# Fitting a nanobody to a bacterial GIY-YIG nuclease family protein

How does a binder grip a surface where hydrophobic side chains, charged groups and exposed backbone lie side by side? Covering the hydrophobic parts also takes water away from their polar neighbours, which then need new partners. That is the problem posed by this site, made largely of strands and helices, on a bacterial GIY-YIG nuclease family protein.

Target sequence: MSWYIYIIRCKDNRLYTGITKDLERRVKEHNSGYGCRFTKYRTPVQLVHSEEVISRPEALKRELEIKSLRRVKKLELIG

Starting nanobody: QVQLVETGGGLVQAGGSLRLSCVASGGTSGINSMGWFRQAPGKERDFVAGINLRGGITYYQDSVKGRFTISRDNAKNTVYLQMNSLKPEDTAVYYCKANVLRRGSSASIEIVWGRGTLVTVSS

Numbering runs sequentially along each chain and follows no antibody scheme. All structures and binding effects here are computed, and would take experiments to confirm. Each design is compared with the current lead, initially the starting nanobody.

## 1. Positions 32 and 97

What happens on changing asparagine 32 to alanine in CDR1 and lysine 97 to arginine in CDR3? The original residues hydrogen-bond to the target backbone at Glu52 and Leu77, respectively.

Computed binding goes down sharply, and the starting nanobody stays. No reliable pose emerges to explain the loss.

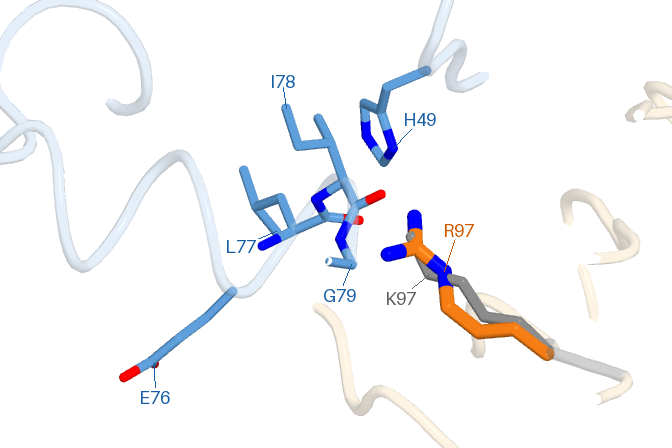
Lysine 97 (gray) to arginine (orange), overlaid on the earlier pose near target His49, Leu77 and Ile78 (blue). Each close-up shows one of several predicted models, with close polar atoms joined by dashes; the text follows the consensus of the predictions, so the two can differ.

## 2. Positions 59 and 106

What about tyrosine 59 to aspartate in CDR2, with serine 106 to arginine in CDR3? Tyr59 lies along the target strand from Leu47 to Ser50, bonding to the latter's backbone. Ser106 has no consistent contact.

This is a far poorer predicted binder, with no dependable pose. Losing the ring's broad contact is a plausible cause, though not an isolated one.

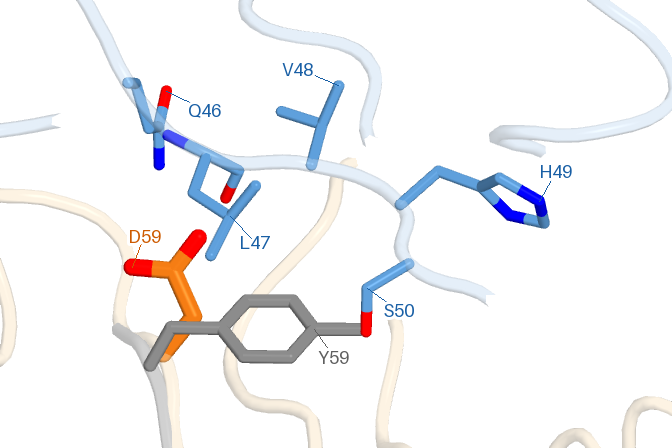
Tyrosine 59 to aspartate, overlaid on the earlier pose beside target Gln46 through Ser50.

## 3. Position 52

How does asparagine 52 to phenylalanine fare? This CDR2 asparagine touches target Tyr4 and hydrogen-bonds to target Ser50.

The predicted gain is large, and this becomes the current lead. The ring meets target Tyr4, Leu23, Ser50, Glu51 and Glu52. The pose shifts, costing binder Asn32 its packing and Ser33 a hydrogen bond, but burying hydrophobic surface probably outweighs both.

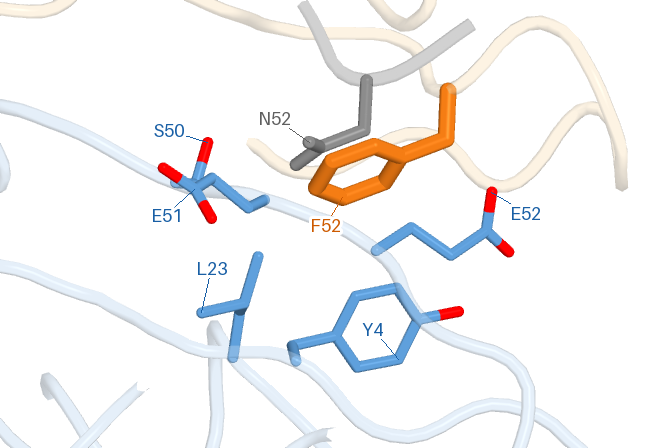
Asparagine 52 to phenylalanine, with target Tyr4, Leu23 and Ser50 through Glu52.

## 4. Positions 55 and 109

What follows from glycine 55 to arginine in CDR2 and isoleucine 109 to tryptophan in CDR3? Gly55 grazes target Glu52, while Ile109 rests against target Glu51.

Computed binding goes up, and both changes are kept. Arg55 hydrogen-bonds to target Ser2, and Trp109 spans target Glu51 and Arg62. The extra reach of either could explain the gain.

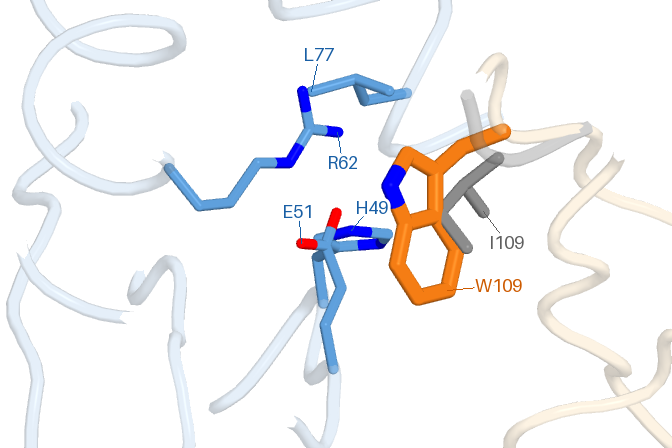
Isoleucine 109 to tryptophan, near target Glu51 and Arg62.

## 5. Position 111

Does changing isoleucine 111 to tyrosine matter? This CDR3 residue leans on target Leu77.

The change is predicted to be tolerated, with no clear benefit, and is not kept. Tyr111 retains the contact, touches target His49 and hydrogen-bonds to target Arg62. Meanwhile binder Lys97 trades a bond to target Val48 for one to His49. The added contacts do not explain the level result.

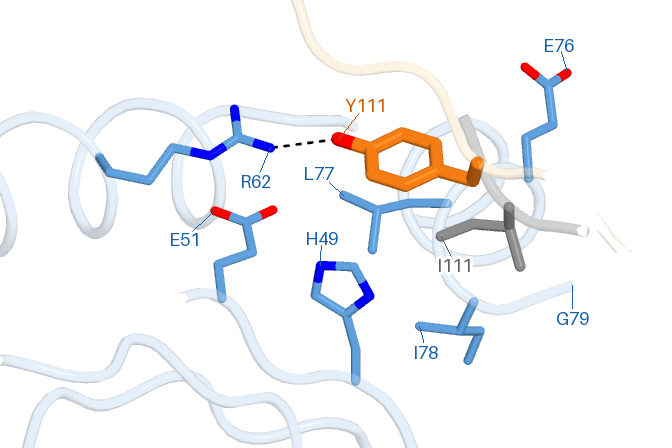
Isoleucine 111 to tyrosine, near target His49, Arg62 and Leu77.

## 6. Positions 59 and 111

What comes of tyrosine 59 to threonine with isoleucine 111 to leucine? Tyr59 now touches target Leu23, Glu24 and Leu47 and hydrogen-bonds to Ser50. Ile111 contacts target Leu77.

A large predicted loss rules out the pair. Thr59 reaches only target Glu24, while Leu111 touches target Leu77 and Ile78. The shrunken footprint at 59 seems the likelier cause.

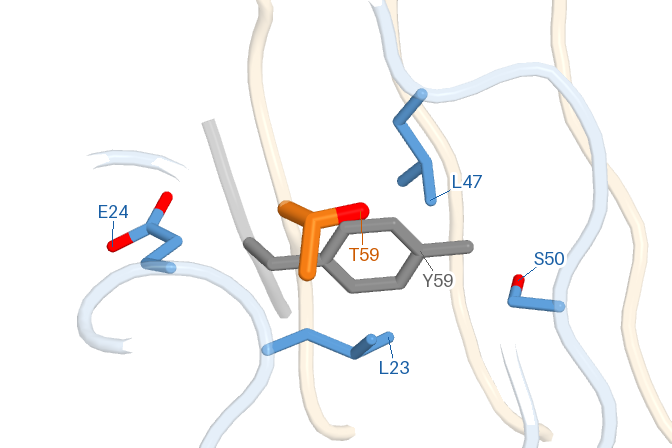
Tyrosine 59 to threonine, with target Leu23, Glu24, Leu47 and Ser50.

## 7. Position 32

What does asparagine 32 to glycine do? Asn32 hydrogen-bonds to the backbone of target Glu52.

Computed binding holds about steady, and the current lead stands. Gly32 makes no lasting contact, and binder Arg54 and Trp109 lose some packing. The asparagine's bond apparently contributes little here.

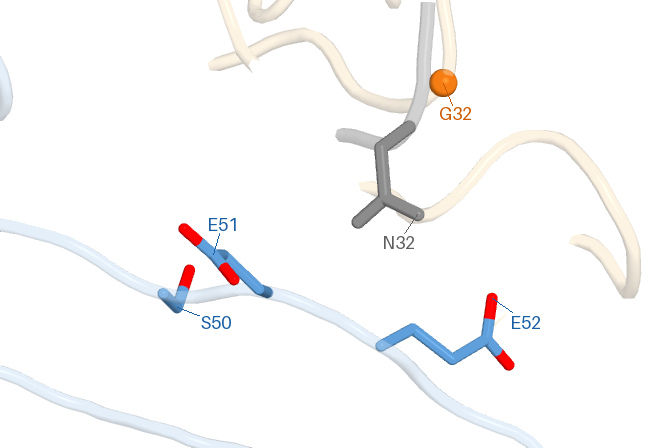
Asparagine 32 to glycine, beside target Ser50, Glu51 and Glu52.

## 8. Positions 97 and 111

How do lysine 97 to arginine and isoleucine 111 to valine combine? Lys97 bonds to the backbone of target Val48, and Ile111 sits against target Leu77.

The pair is predicted to be advantageous and joins the current lead. Arg97 hydrogen-bonds to target His49 and the Ile78 backbone, while Val111 touches that same isoleucine. Arginine's branched tip may bridge strand and helix, with valine perhaps leaving it room, but their contributions cannot be separated.

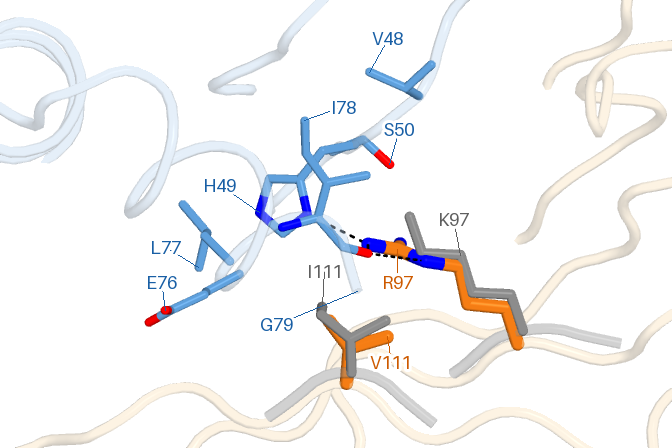
Lysine 97 to arginine and isoleucine 111 to valine, near target Val48, His49, Leu77 and Ile78.

## 9. Position 52

What if the design reverts phenylalanine 52 to asparagine? The ring covers target Tyr4, Leu23 and Ser50 through Glu52.

Computed binding goes down steeply, so phenylalanine stays. Asn52 recovers its bond to target Ser50 but misses Leu23 and Glu51, suggesting that broad packing is worth more here than that bond.

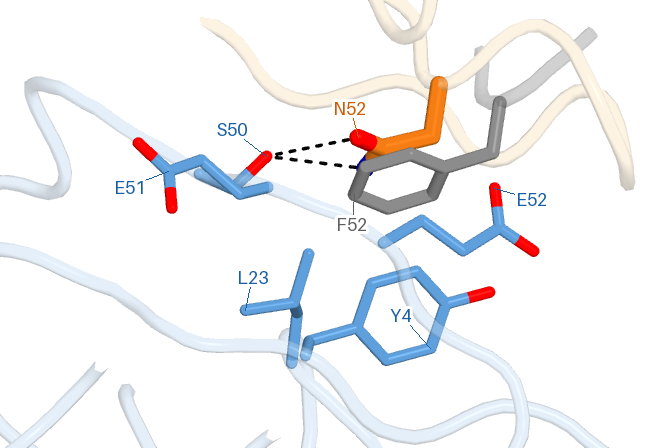
Phenylalanine 52 to asparagine, with target Tyr4, Leu23 and Ser50.

## 10. Positions 33 and 59

What is the effect of serine 33 to alanine in CDR1 plus tyrosine 59 to tryptophan? Ser33 only brushes target Ser50. Tyr59 hydrogen-bonds to that serine and contacts target Leu23 and Leu47.

The pair is predicted to be very damaging and is dropped. Ala33 has no stable contact. Trp59 keeps both leucines but loses the bond, and binder Lys65 ends up near the likewise positive target Lys28. Either the missing bond or that repulsion could contribute.

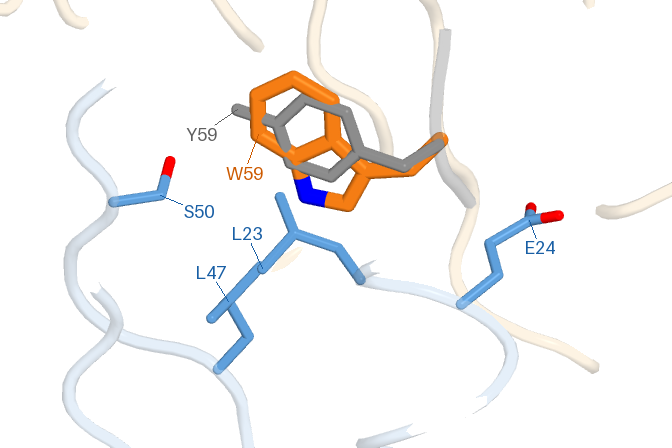
Tyrosine 59 to tryptophan, with target Leu23, Glu24, Leu47 and Ser50.

## 11. Positions 54 and 109

How about arginine 54 to lysine in CDR2 with tryptophan 109 to tyrosine? Arg54 forms a salt bridge with target Glu52, touches target Ile54, and bonds to target Ser2 and the Met1 backbone. Trp109 lies against target Glu51 and Arg62.

The result is a poorer predicted binder, which is set aside. Lys54 merely skims the target, and Tyr109 keeps only Glu51. Both replacements preserve their chemical class but may lack the reach.

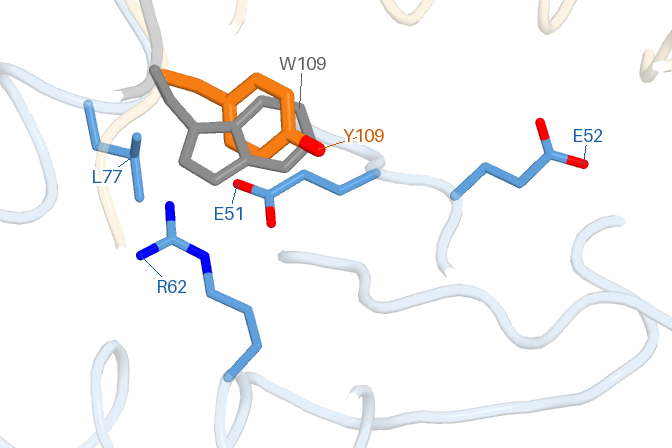
Tryptophan 109 to tyrosine, near target Glu51 and Arg62.

## 12. Positions 52 and 59

Where do phenylalanine 52 to valine and tyrosine 59 to lysine take the design? Both rings contact target Leu23 and Ser50, with Phe52 also reaching target Tyr4 and Tyr59 reaching target Leu47.

The predicted loss is large, and neither change survives. The nanobody cannot be placed with confidence, perhaps because too much aromatic packing disappears.

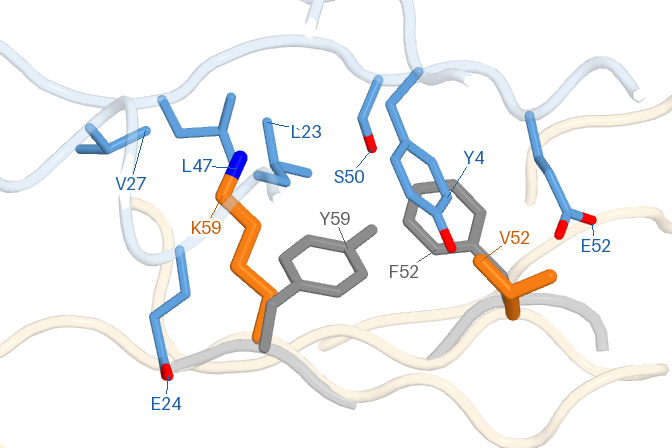
Phenylalanine 52 to valine and tyrosine 59 to lysine, overlaid on the earlier pose near target Tyr4, Leu23 and Leu47.

## 13. Positions 52 and 109

What results from phenylalanine 52 to tyrosine and tryptophan 109 to tyrosine? Phe52 sits against target Tyr4, Leu23 and Ser50 through Glu52, and Trp109 against target Glu51 and Arg62.

Computed binding falls far below the current lead's. Tyr52 hydrogen-bonds to target Ser50 but loses Glu51, while Tyr109 bonds to the target Glu52 backbone but loses Arg62. Burying a hydroxyl at 52 may be costly, although this pair cannot establish that.

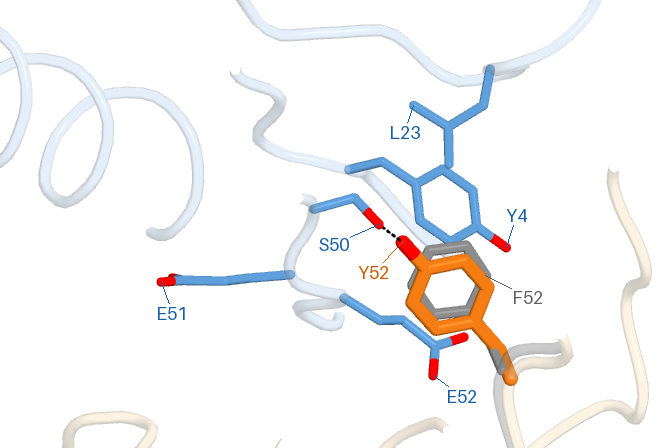
Phenylalanine 52 to tyrosine, with target Tyr4, Leu23 and Ser50.

## 14. Positions 55 and 99

How does the interface respond to arginine 55 to histidine and, in CDR3, asparagine 99 to histidine? Arg55 hydrogen-bonds to target Ser2, and Asn99 to the backbone of target Ser50.

This design is a much poorer predicted binder and is discarded. His55 hardly reaches the target, and His99 rests on target His49 and Glu51. That packing probably fails to replace the lost bonds.

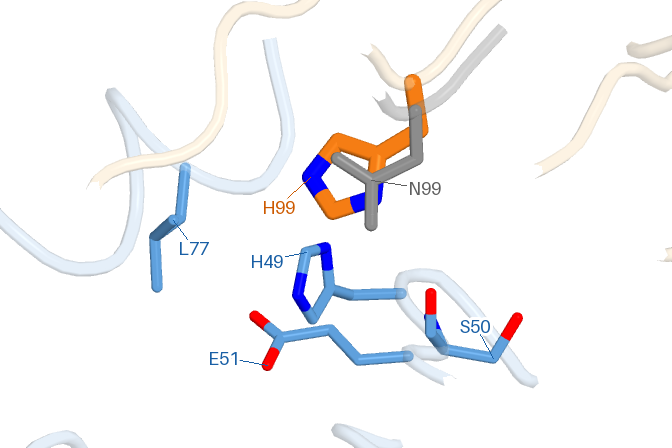
Asparagine 99 to histidine, beside target His49, Ser50 and Glu51.

## 15. Position 54

What does arginine 54 to isoleucine do alone? The arginine has polar links to target Met1, Ser2 and Glu52, and touches target Ile54.

It brings a predicted loss, so arginine remains. The new isoleucine still contacts target Glu52 and Ile54, and bonds to Glu52 through its own backbone. The salt bridge and the bonds to the target's N-terminus vanish, which likely explains the decline.

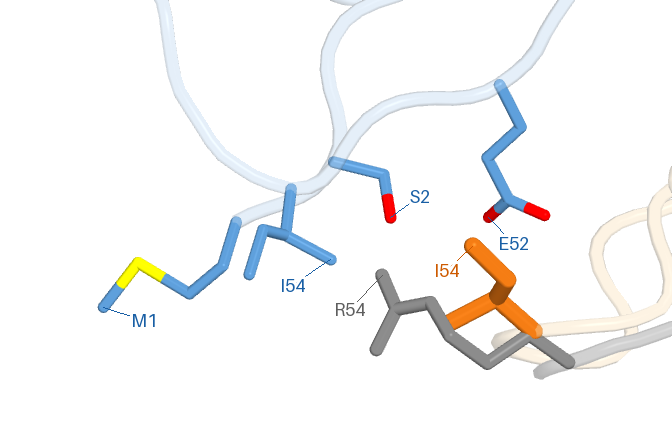
Arginine 54 to isoleucine, with target Met1, Ser2, Glu52 and Ile54.

## 16. Position 99

Does asparagine 99 to serine make a difference? Asn99 hydrogen-bonds to the backbone of target Ser50.

Predicted binding is essentially unchanged, and the current lead keeps asparagine. Ser99 makes the same bond, so either small polar side chain seems to serve.

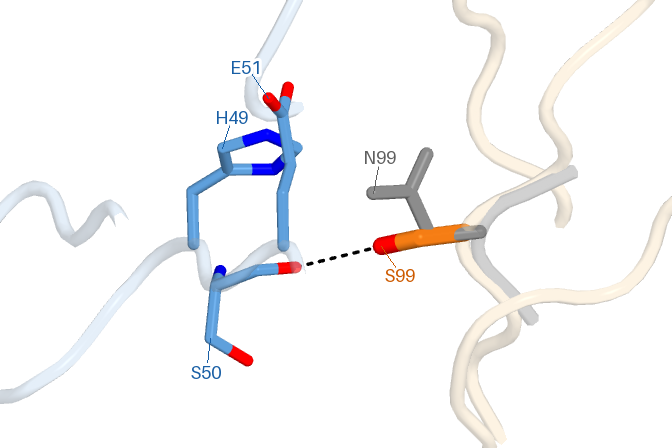
Asparagine 99 to serine, beside target His49, Ser50 and Glu51.

## 17. Positions 55 and 109

What about arginine 55 to tyrosine with tryptophan 109 to asparagine? Arg55 bonds to target Ser2, while Trp109 covers target Glu51 and Arg62.

Together they are predicted to be severely damaging, and neither is kept. Tyr55 makes only glancing contact, and neighbouring Arg54 loses its bonds to the target's N-terminus. Asn109 bonds to target Glu51 and touches Leu77 but misses Arg62. The trouble could lie at either site.

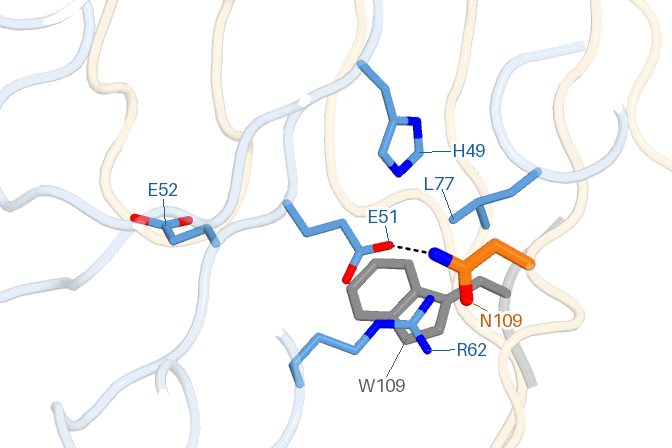
Tryptophan 109 to asparagine, near target Glu51, Arg62 and Leu77.

## 18. Positions 54 and 97

How do arginine 54 to histidine and arginine 97 to leucine fare? Arg54 engages target Met1, Ser2, Glu52 and Ile54, and Arg97 links target His49 and Ile78.

Computed binding goes down heavily, leaving the current lead in place. The nanobody adopts another pose, with His54 out of steady contact and Leu97 just grazing target Arg9 and Gln46. The arginines' polar bonds may help set its orientation.

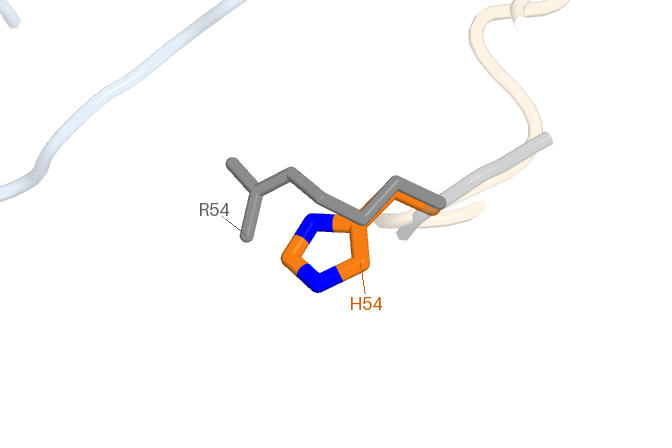
Arginine 54 to histidine, with the earlier binder overlaid on the new pose and no target residue near enough to draw.

## What this target wants from a binder

The best overall is design 8, a far better predicted binder than the start, with a confidently modelled interface. It carries asparagine 52 to phenylalanine, glycine 55 to arginine, lysine 97 to arginine, isoleucine 109 to tryptophan and isoleucine 111 to valine.

Final nanobody: QVQLVETGGGLVQAGGSLRLSCVASGGTSGINSMGWFRQAPGKERDFVAGIFLRRGITYYQDSVKGRFTISRDNAKNTVYLQMNSLKPEDTAVYYCRANVLRRGSSASWEVVWGRGTLVTVSS

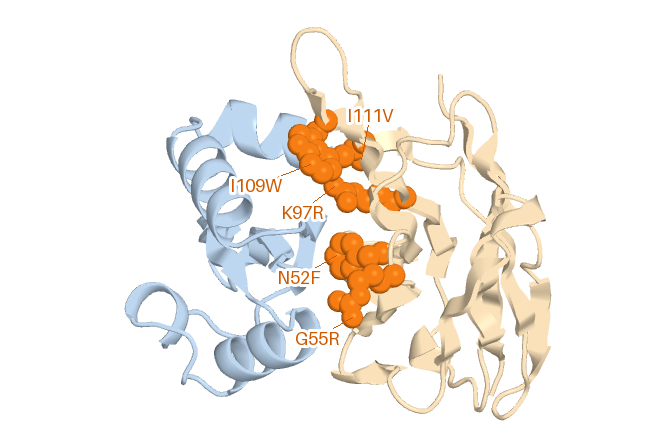
The final complex, with the target pale blue, the binder pale orange and the changed side chains as orange spheres.

The predictions favor CDR2 rings over target Tyr4, Leu23 and Leu47. Phe52 has the clearest support, having been both added and removed alone. Tyr59 combines packing with a hydrogen bond, and every design replacing it shows a large predicted loss, though always alongside another change.

Around these rings, they favor Arg54 beside target Glu52 and the N-terminus. Arg55 with a broad Trp109, and a bridging Arg97 with a compact Val111, are supported as pairs. There is latitude for glycine at 32, serine at 99 and, in an earlier lead, tyrosine at 111.

They argue against shrinking the rings, replacing the interface arginines, or giving up broad packing for a new hydrogen bond. Even swaps that look conservative deserve caution here.